# Side-chain swaps in a minibinder against a Corynebacterium sigma subunit

The target is RNA polymerase subunit sigma from Corynebacterium.

Target sequence: MTAPSVTPSDAELLRRHLAGCTTSFTDLMGRHSGLLGWALHQAGVPVEDRQDVLQDGLLKIHRTAGTFRGADSAASWLHTIMRNTALTHLRDSRRRNDELARTVDLGERLRYLPDSRTVDAGRMVHRILLHEAVNQLHPGLRDVIVLTDVQDWSLRDTANHLGIPTGTVKSRRARAHRHLRACLAEAGVAPAVSGASLESSA

Starting binder sequence: MFRRLVREIDAIIREQGREALRADPRMSAHRFNTFLLFIGTVAMERLAAENGYRGFPRLSRAITRITREVVAAHRRRLAQ

This is the structural model for those sequences.
Amino acid sequence: MTAPSVTPSDAELLRRHLAGCTTSFTDLMGRHSGLLGWALHQAGVPVEDRQDVLQDGLLKIHRTAGTFRGADSAASWLHTIMRNTALTHLRDSRRRNDELARTVDLGERLRYLPDSRTVDAGRMVHRILLHEAVNQLHPGLRDVIVLTDVQDWSLRDTANHLGIPTGTVKSRRARAHRHLRACLAEAGVAPAVSGASLESSA
Amino acid sequence: MFRRLVREIDAIIREQGREALRADPRMSAHRFNTFLLFIGTVAMERLAAENGYRGFPRLSRAITRITREVVAAHRRRLAQ
């Protein structure tokens, strides 16, 4: 029996995208453009920043599409990613304006004290290199870190979504952090604070 | 290299925009903006990687500017 599939589901569009279809992702984003814009509005992103934040969120959705596990609608998943992208943007903007660097030792601050334009460029480079490092992770570690650290899901929600124990999420996150830290150090990008990153044994 | 990549991305955005509007001439400006921004962002990532280019902030700003120009023209057409 031929299915009446004139309007494919979000899950089907994502599956087609992951299988190489070049138009399914753009159809999905267009279908949800109102939802995506609303997420930015709800988070309080200033109008002048919304285009940049939308771009960041679309890239995250594109790069992490393989982590979607829904059977039908992706609306909640898309909203969550875009909202969390917005919140990260707002936190980064506040950090630039705040004097939160007091806890960084003087040597690290001097190493990273070119003009403000260089600081902004350095932050973009860190995001790009981190994205590349995440894509190099073993899939099990990558899935966890994308949900918890990129999409800001709780450990419990991550565990439920992936169908694994919370303890496994915690241990995989810890291993992913060690790997990412090593990758960034090898690439010559110093973290802002390196010293006391002791991970709990799980 | 920057100028060449911007020209290529500009061309992709504008061609894909024309194709999208041929299929849906009354597409809302908001939906059109989301579509073009995505097209430009994916093109930037692919072209920069292919050319070993690391100047993403400059390319991102160019994509945002191009997208706004194309959407603004469409918004004016919708108002007629």

All structures and binding effects described here are inferred by computation, and none has been measured.

## Round 1: N33S + L37H

The double swap N33S + L37H, in binder helix 2, ranks lower than the starting design, which remains the baseline. Binder N33 hydrogen-bonds to target Q51, while binder L37 rests against target Q51, L54, Q55 and L58. The variant cannot be placed reliably on the target. Serine may be too short for the hydrogen bond and histidine too polar for the target's leucines, but the two effects cannot be separated.

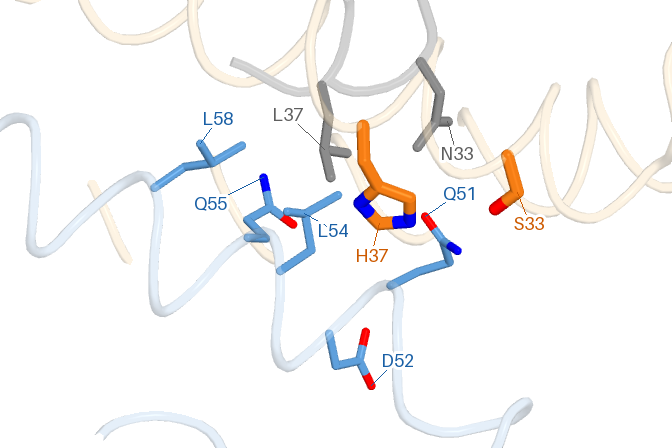
N33S + L37H near target Q51, L54, Q55 and L58, with old side chains in gray, new ones in orange and target residues in blue. In every panel, a dashed line is a polar contact in that particular model; the text follows the consensus of the predictions, so the two can differ.

## Round 2: I63F

I63F, in binder helix 3, underperforms in silico and is dropped. The isoleucine only grazes target Q55, and the phenylalanine variant has no dependable modelled complex. So slight a contact does not explain the loss, although a rigid ring might crowd the interface or the binder's own helices.

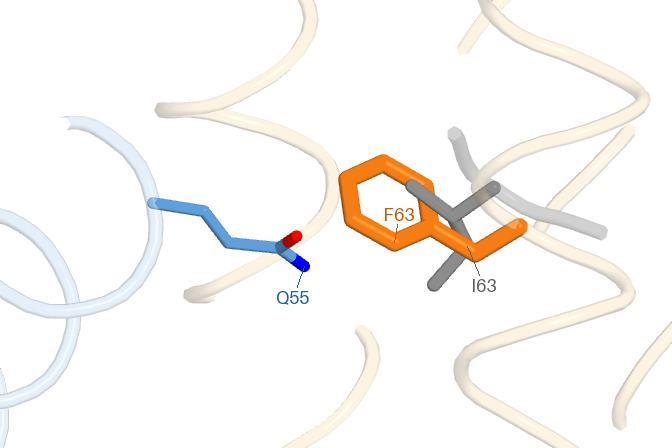
I63F beside target Q55.

## Round 3: S60M

The predicted effect of S60M, also in helix 3, is positive, and the variant becomes the baseline. Serine scarcely reaches target Q55, whereas methionine lies along target Q55, D56 and L59 and makes a backbone hydrogen bond to Q55. Target Q55 also trades a hydrogen bond with binder T41 for one with binder T64. The longer, flexible side chain probably fills space that serine leaves empty and gives target L59 a nonpolar partner.

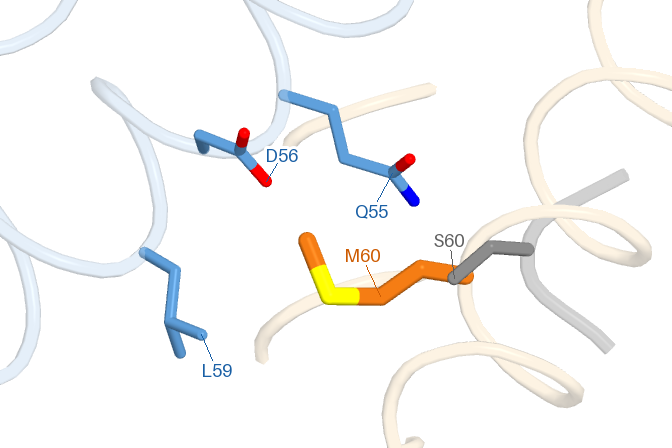
S60M with target Q55, D56 and L59.

## Round 4: R31E

R31E, in helix 2, is predicted to be strongly damaging, so the baseline stands. The arginine sits against target G30, and no trustworthy placement emerges with glutamate. Reversing the charge may be unfavorable near target D27, but the arginine has no salt bridge to lose, and its contact alone does not account for so large a drop.

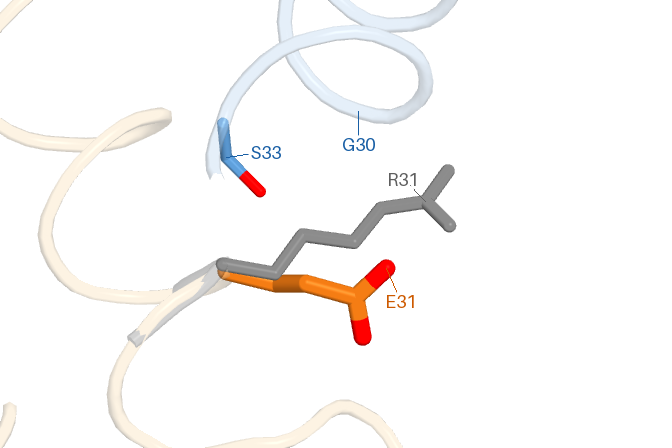
R31E laid onto the earlier design's pose, near target G30 and S33.

## Round 5: E45L

With E45L, further along helix 2, the design ranks far lower, and the swap is discarded. Binder E45 lies against target R63 and forms a salt bridge with it. The variant's binding mode is uncertain, but leucine cannot pair with a positive charge, so the missing salt bridge is a likely cause.

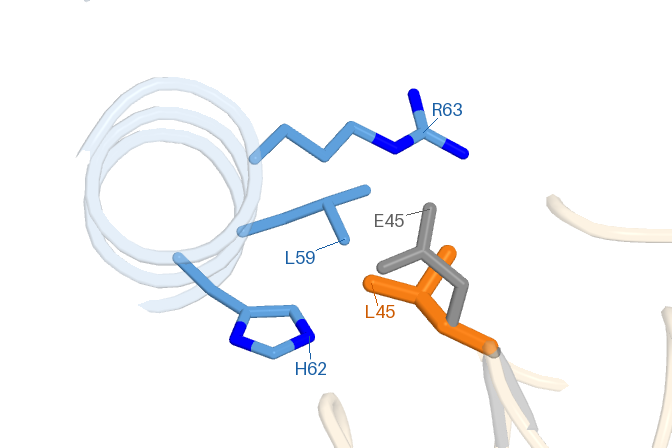
E45L superimposed on the earlier pose, with target L59, H62 and R63.

## Round 6: L37Y

L37Y underperforms the baseline by a wide margin in silico and is not kept. The helix 2 leucine nestles among target Q51, L54, Q55 and L58, while the tyrosine variant finds no reliable fit. The site seems to suit a compact aliphatic group, and a broad ring with a hydroxyl may be too bulky or too polar for it.

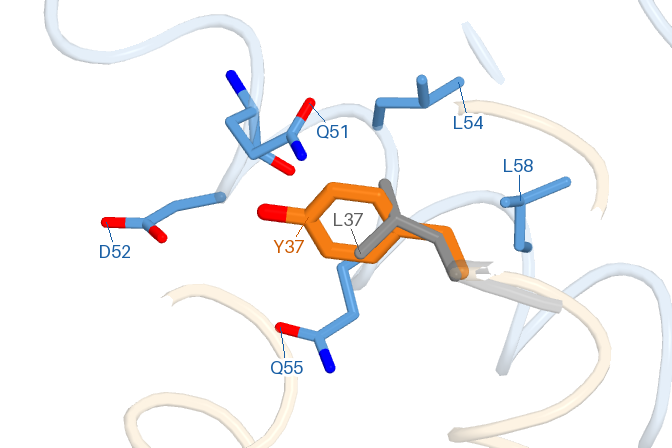
L37Y laid onto the earlier pose, among target Q51, L54, Q55 and L58.

## Round 7: T67D

T67D, in helix 3, has a large negative predicted effect, leaving the baseline unchanged. The threonine merely brushes target Q51, and the variant cannot be positioned with confidence. That marginal contact explains little. An added negative charge could be unwelcome near target D52, or aspartate could weaken the binder's helix.

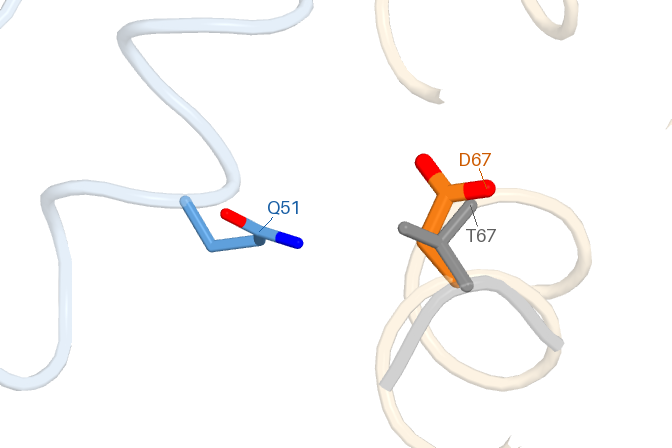
T67D overlaid on the earlier pose, next to target Q51.

## Round 8: T64R

T64R, in helix 3, ranks far higher and joins S60M in the baseline. The threonine touches target Q51 and hydrogen-bonds to target D52 and Q55. Arginine stretches across these same residues, keeps a hydrogen bond to Q55 and forms a salt bridge with D52. Elsewhere, binder I39 gains contact with target T26. The benefit plausibly comes from combining a long stem that covers the target helix with a charged tip that complements its aspartate.

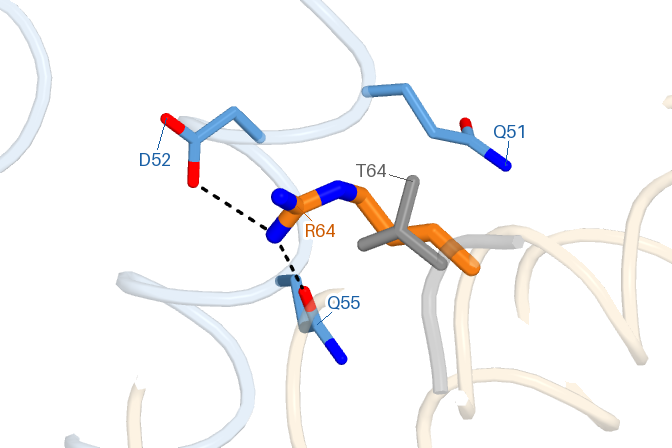
T64R with target Q51, D52 and Q55.

## Round 9: F56Q

The helix 3 swap F56Q is predicted to be damaging and is set aside. Phenylalanine lightly touches target R63, whereas glutamine, in a shifted pose, just reaches target E186. Binder F2 picks up contacts with target V125, L129 and A187. However, binder L37 loses target Q51, and binder M60 loses both its packing and its backbone hydrogen bond with target Q55. The new contacts apparently do not make up for loosening the central ones.

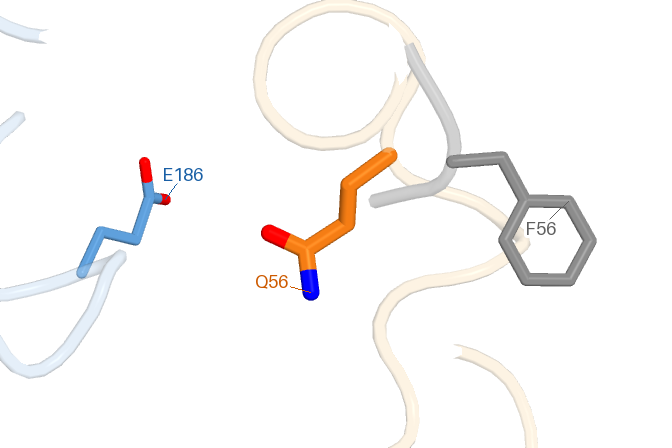
F56Q near target E186, with the old binder laid onto the new pose.

## Round 10: L37K

L37K ranks far lower than the baseline, so leucine stays. In place of the leucine's contacts with target Q51, L54, Q55 and L58, the prediction offers no credible arrangement. Lysine would probably bury a charge beside the target's leucines. Together with the tyrosine and histidine variants, this suggests that binder position 37 needs a nonpolar side chain of moderate size.

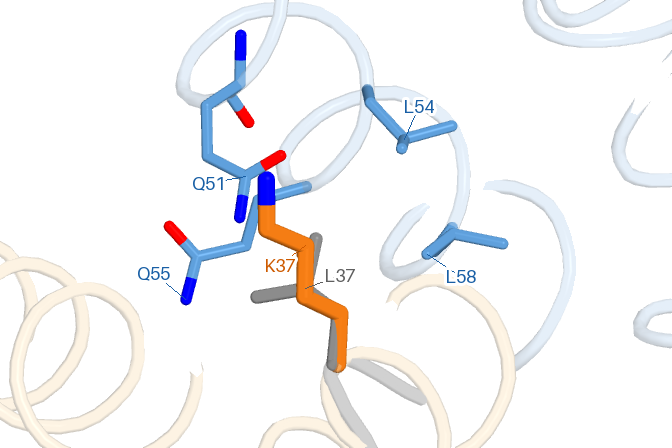
L37K placed on the earlier pose, facing target Q51, L54, Q55 and L58.

## Round 11: I63L + R64M

The predicted effect of I63L + R64M, at adjacent helix 3 positions, is strongly negative, and neither swap is retained. Binder I63 has only a glancing contact with target Q55, but binder R64 supplies the salt bridge to target D52 and a hydrogen bond to target Q55. The variant yields no reliable complex. Methionine offers length without arginine's charged tip, which is a plausible cause, though a contribution from I63L cannot be excluded.

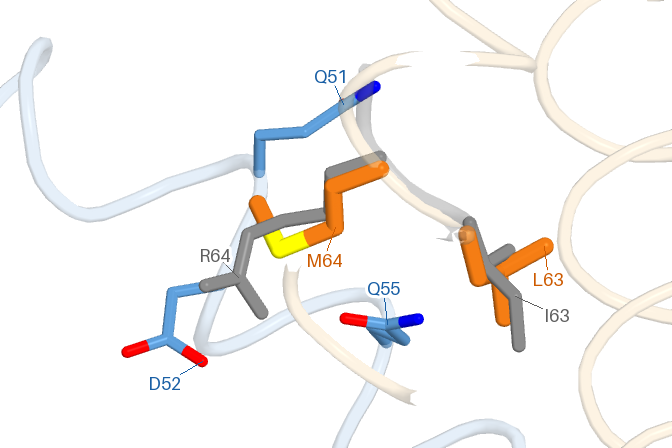
I63L + R64M laid onto the earlier pose, with target Q51, D52 and Q55.

## Round 12: R64Y + T67N

R64Y + T67N underperforms heavily in silico, and the baseline holds. The swaps replace the arginine spanning target Q51, D52 and Q55 and the threonine at the edge of Q51, and the new contacts cannot be assigned with confidence. Like methionine, tyrosine cannot form the salt bridge. This fits a preference for positive charge at binder position 64, although a second swap again clouds the comparison.

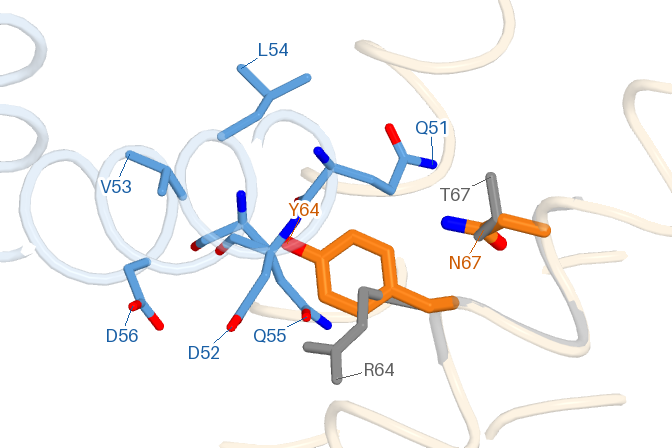
R64Y + T67N superimposed on the earlier pose, along target residues Q51 to D56.

## Round 13: F35R + F38A

F35R + F38A, in helix 2, greatly outperforms the baseline in silico, and both swaps are carried forward. Binder F35 touches only target T26, whereas R35 also reaches target G30 and forms a salt bridge with target D27. Binder F38 contacts target T26, M29, L58 and H62, while the much smaller A38 sits against target F25, T26 and M29.

Neighboring contacts rearrange as well. Binder R31 gains target S33, binder T41 gains target H62, binder V42 moves from target H62 to F25, and binder T34 loses target L58. Removing a bulky ring may let helix 2 settle more comfortably against the target, and the new charge pair may help. This round cannot divide the credit between the swaps.

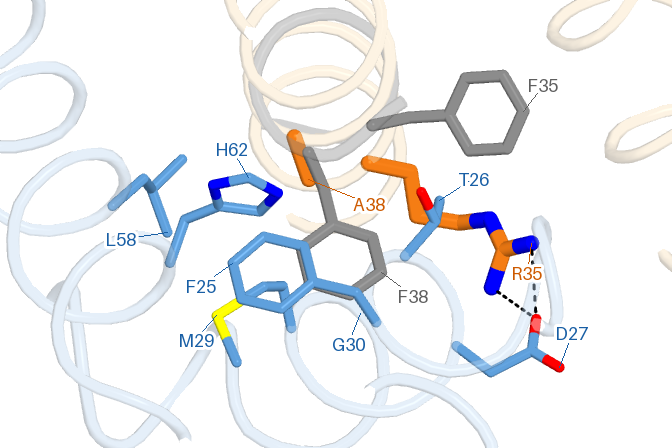
F35R + F38A with target F25, T26, D27, M29, G30, L58 and H62.

## Round 14: R35L

R35L is predicted to be tolerated, ranking about level with the baseline, which keeps arginine. Leucine still touches target T26 but gives up target G30 and the salt bridge with target D27. Contacts also lapse between binder R31 and target G30, binder L37 and target L58, and binder M60 and target D56. The unchanged rank suggests that the D27 salt bridge is dispensable here.

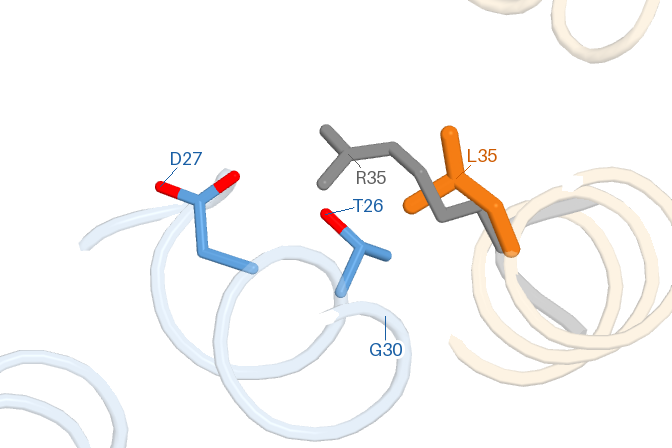
R35L beside target T26, D27 and G30.

## Round 15: M60K

The predicted effect of M60K is roughly neutral, and methionine stays in the baseline. Lysine preserves the packing and backbone hydrogen bond with target Q55, loses target L59 and forms a salt bridge with target D56. Binder L37 meanwhile loses contact with target Q55 and L58. The charge pair may offset the lost packing, so either long side chain appears to serve at this helix 3 position.

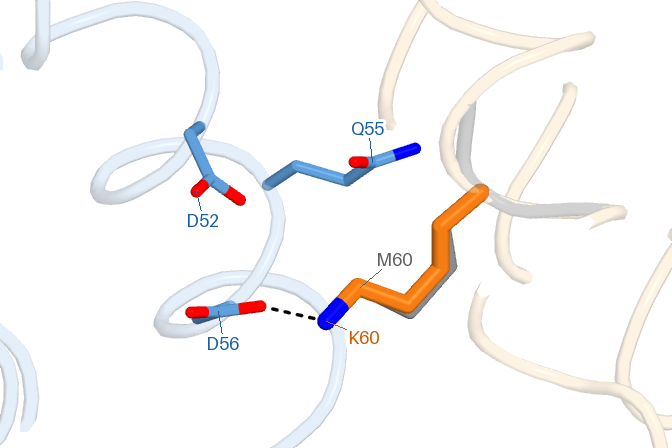
M60K near target D52, Q55 and D56, with the old binder laid onto the new pose.

## Round 16: R35M

R35M ranks about the same as the baseline and is not adopted. Methionine matches the arginine's contacts with target T26 and G30 without the salt bridge to target D27. Since leucine also serves, the gain in round 13 probably does not depend on charge at binder position 35. It may come from F38A, from removing the F35 ring, or from both.

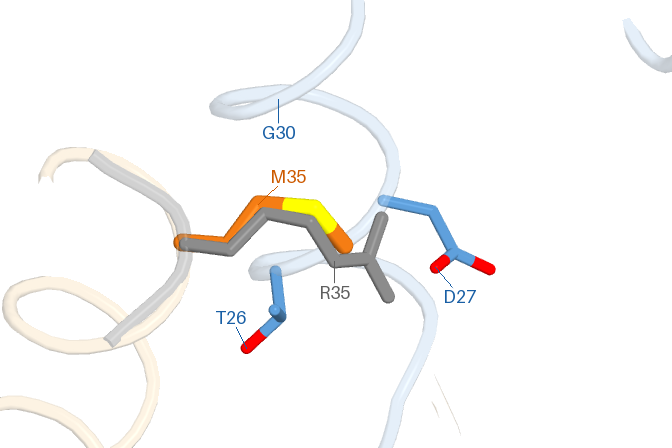
R35M with target T26, D27 and G30.

## Round 17: R31E

On the present baseline, R31E is predicted to be tolerated, with little change in rank, and arginine is retained. Glutamate stays against target G30 and S33, losing only the arginine's hydrogen bond to the G30 backbone. The same swap ranks far lower in round 4, so its effect depends on the rest of the binder. The swaps adopted since then may anchor the interface well enough to absorb it.

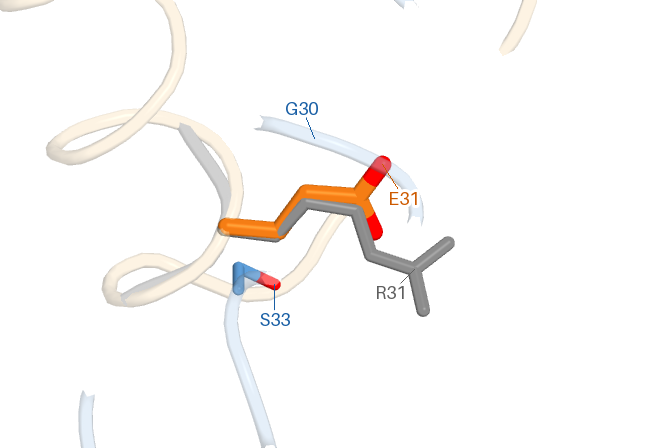
R31E near target G30 and S33, with the old binder laid onto the new pose.

## The highest-ranked design: F35R + F38A + S60M + T64R

The baseline set in round 13 is the best design overall. It ranks far higher than the start, and its interface is predicted with confidence.

Final binder sequence: MFRRLVREIDAIIREQGREALRADPRMSAHRFNTRLLAIGTVAMERLAAENGYRGFPRLMRAIRRITREVVAAHRRRLAQ

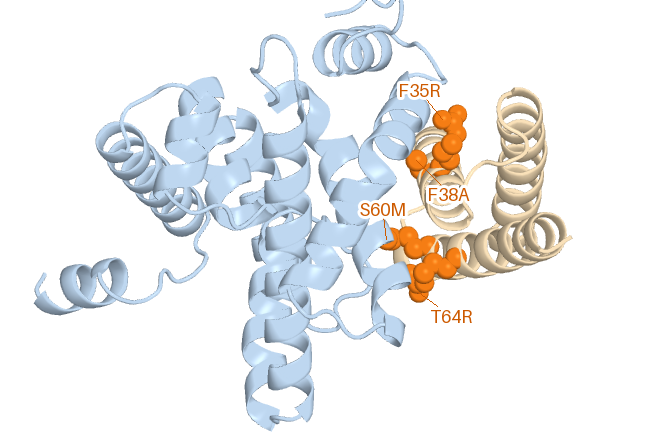
The whole final complex, with the target in pale blue, the binder in pale orange and the side chains of F35R + F38A + S60M + T64R as orange spheres.

## What the predictions favor

The predictions favor a binder whose helices 2 and 3 cover the target's helical surface from F25 to S33 and from Q51 to R63. Three binder positions appear to carry the interface: a leucine at 37 against target L54 and L58, a glutamate at 45 paired with target R63, and an arginine at 64 engaging target D52 and Q55. Binder position 60 does well with a long side chain, either methionine reaching target L59 or lysine pairing with target D56.

Near target F25, T26 and M29, the favored combination is alanine at binder position 38 with arginine, leucine or methionine at 35. Charge matters little at 35, and glutamate at binder position 31 is tolerated only in the higher-ranked background.

On the binder, the predictions argue against tyrosine or lysine at 37, removing the charge at 45 and probably at 64, phenylalanine at 63, aspartate at 67 and glutamine at 56. The original residues at those last three positions hardly meet the target, so a marginal contact does not mean that a position is free to change.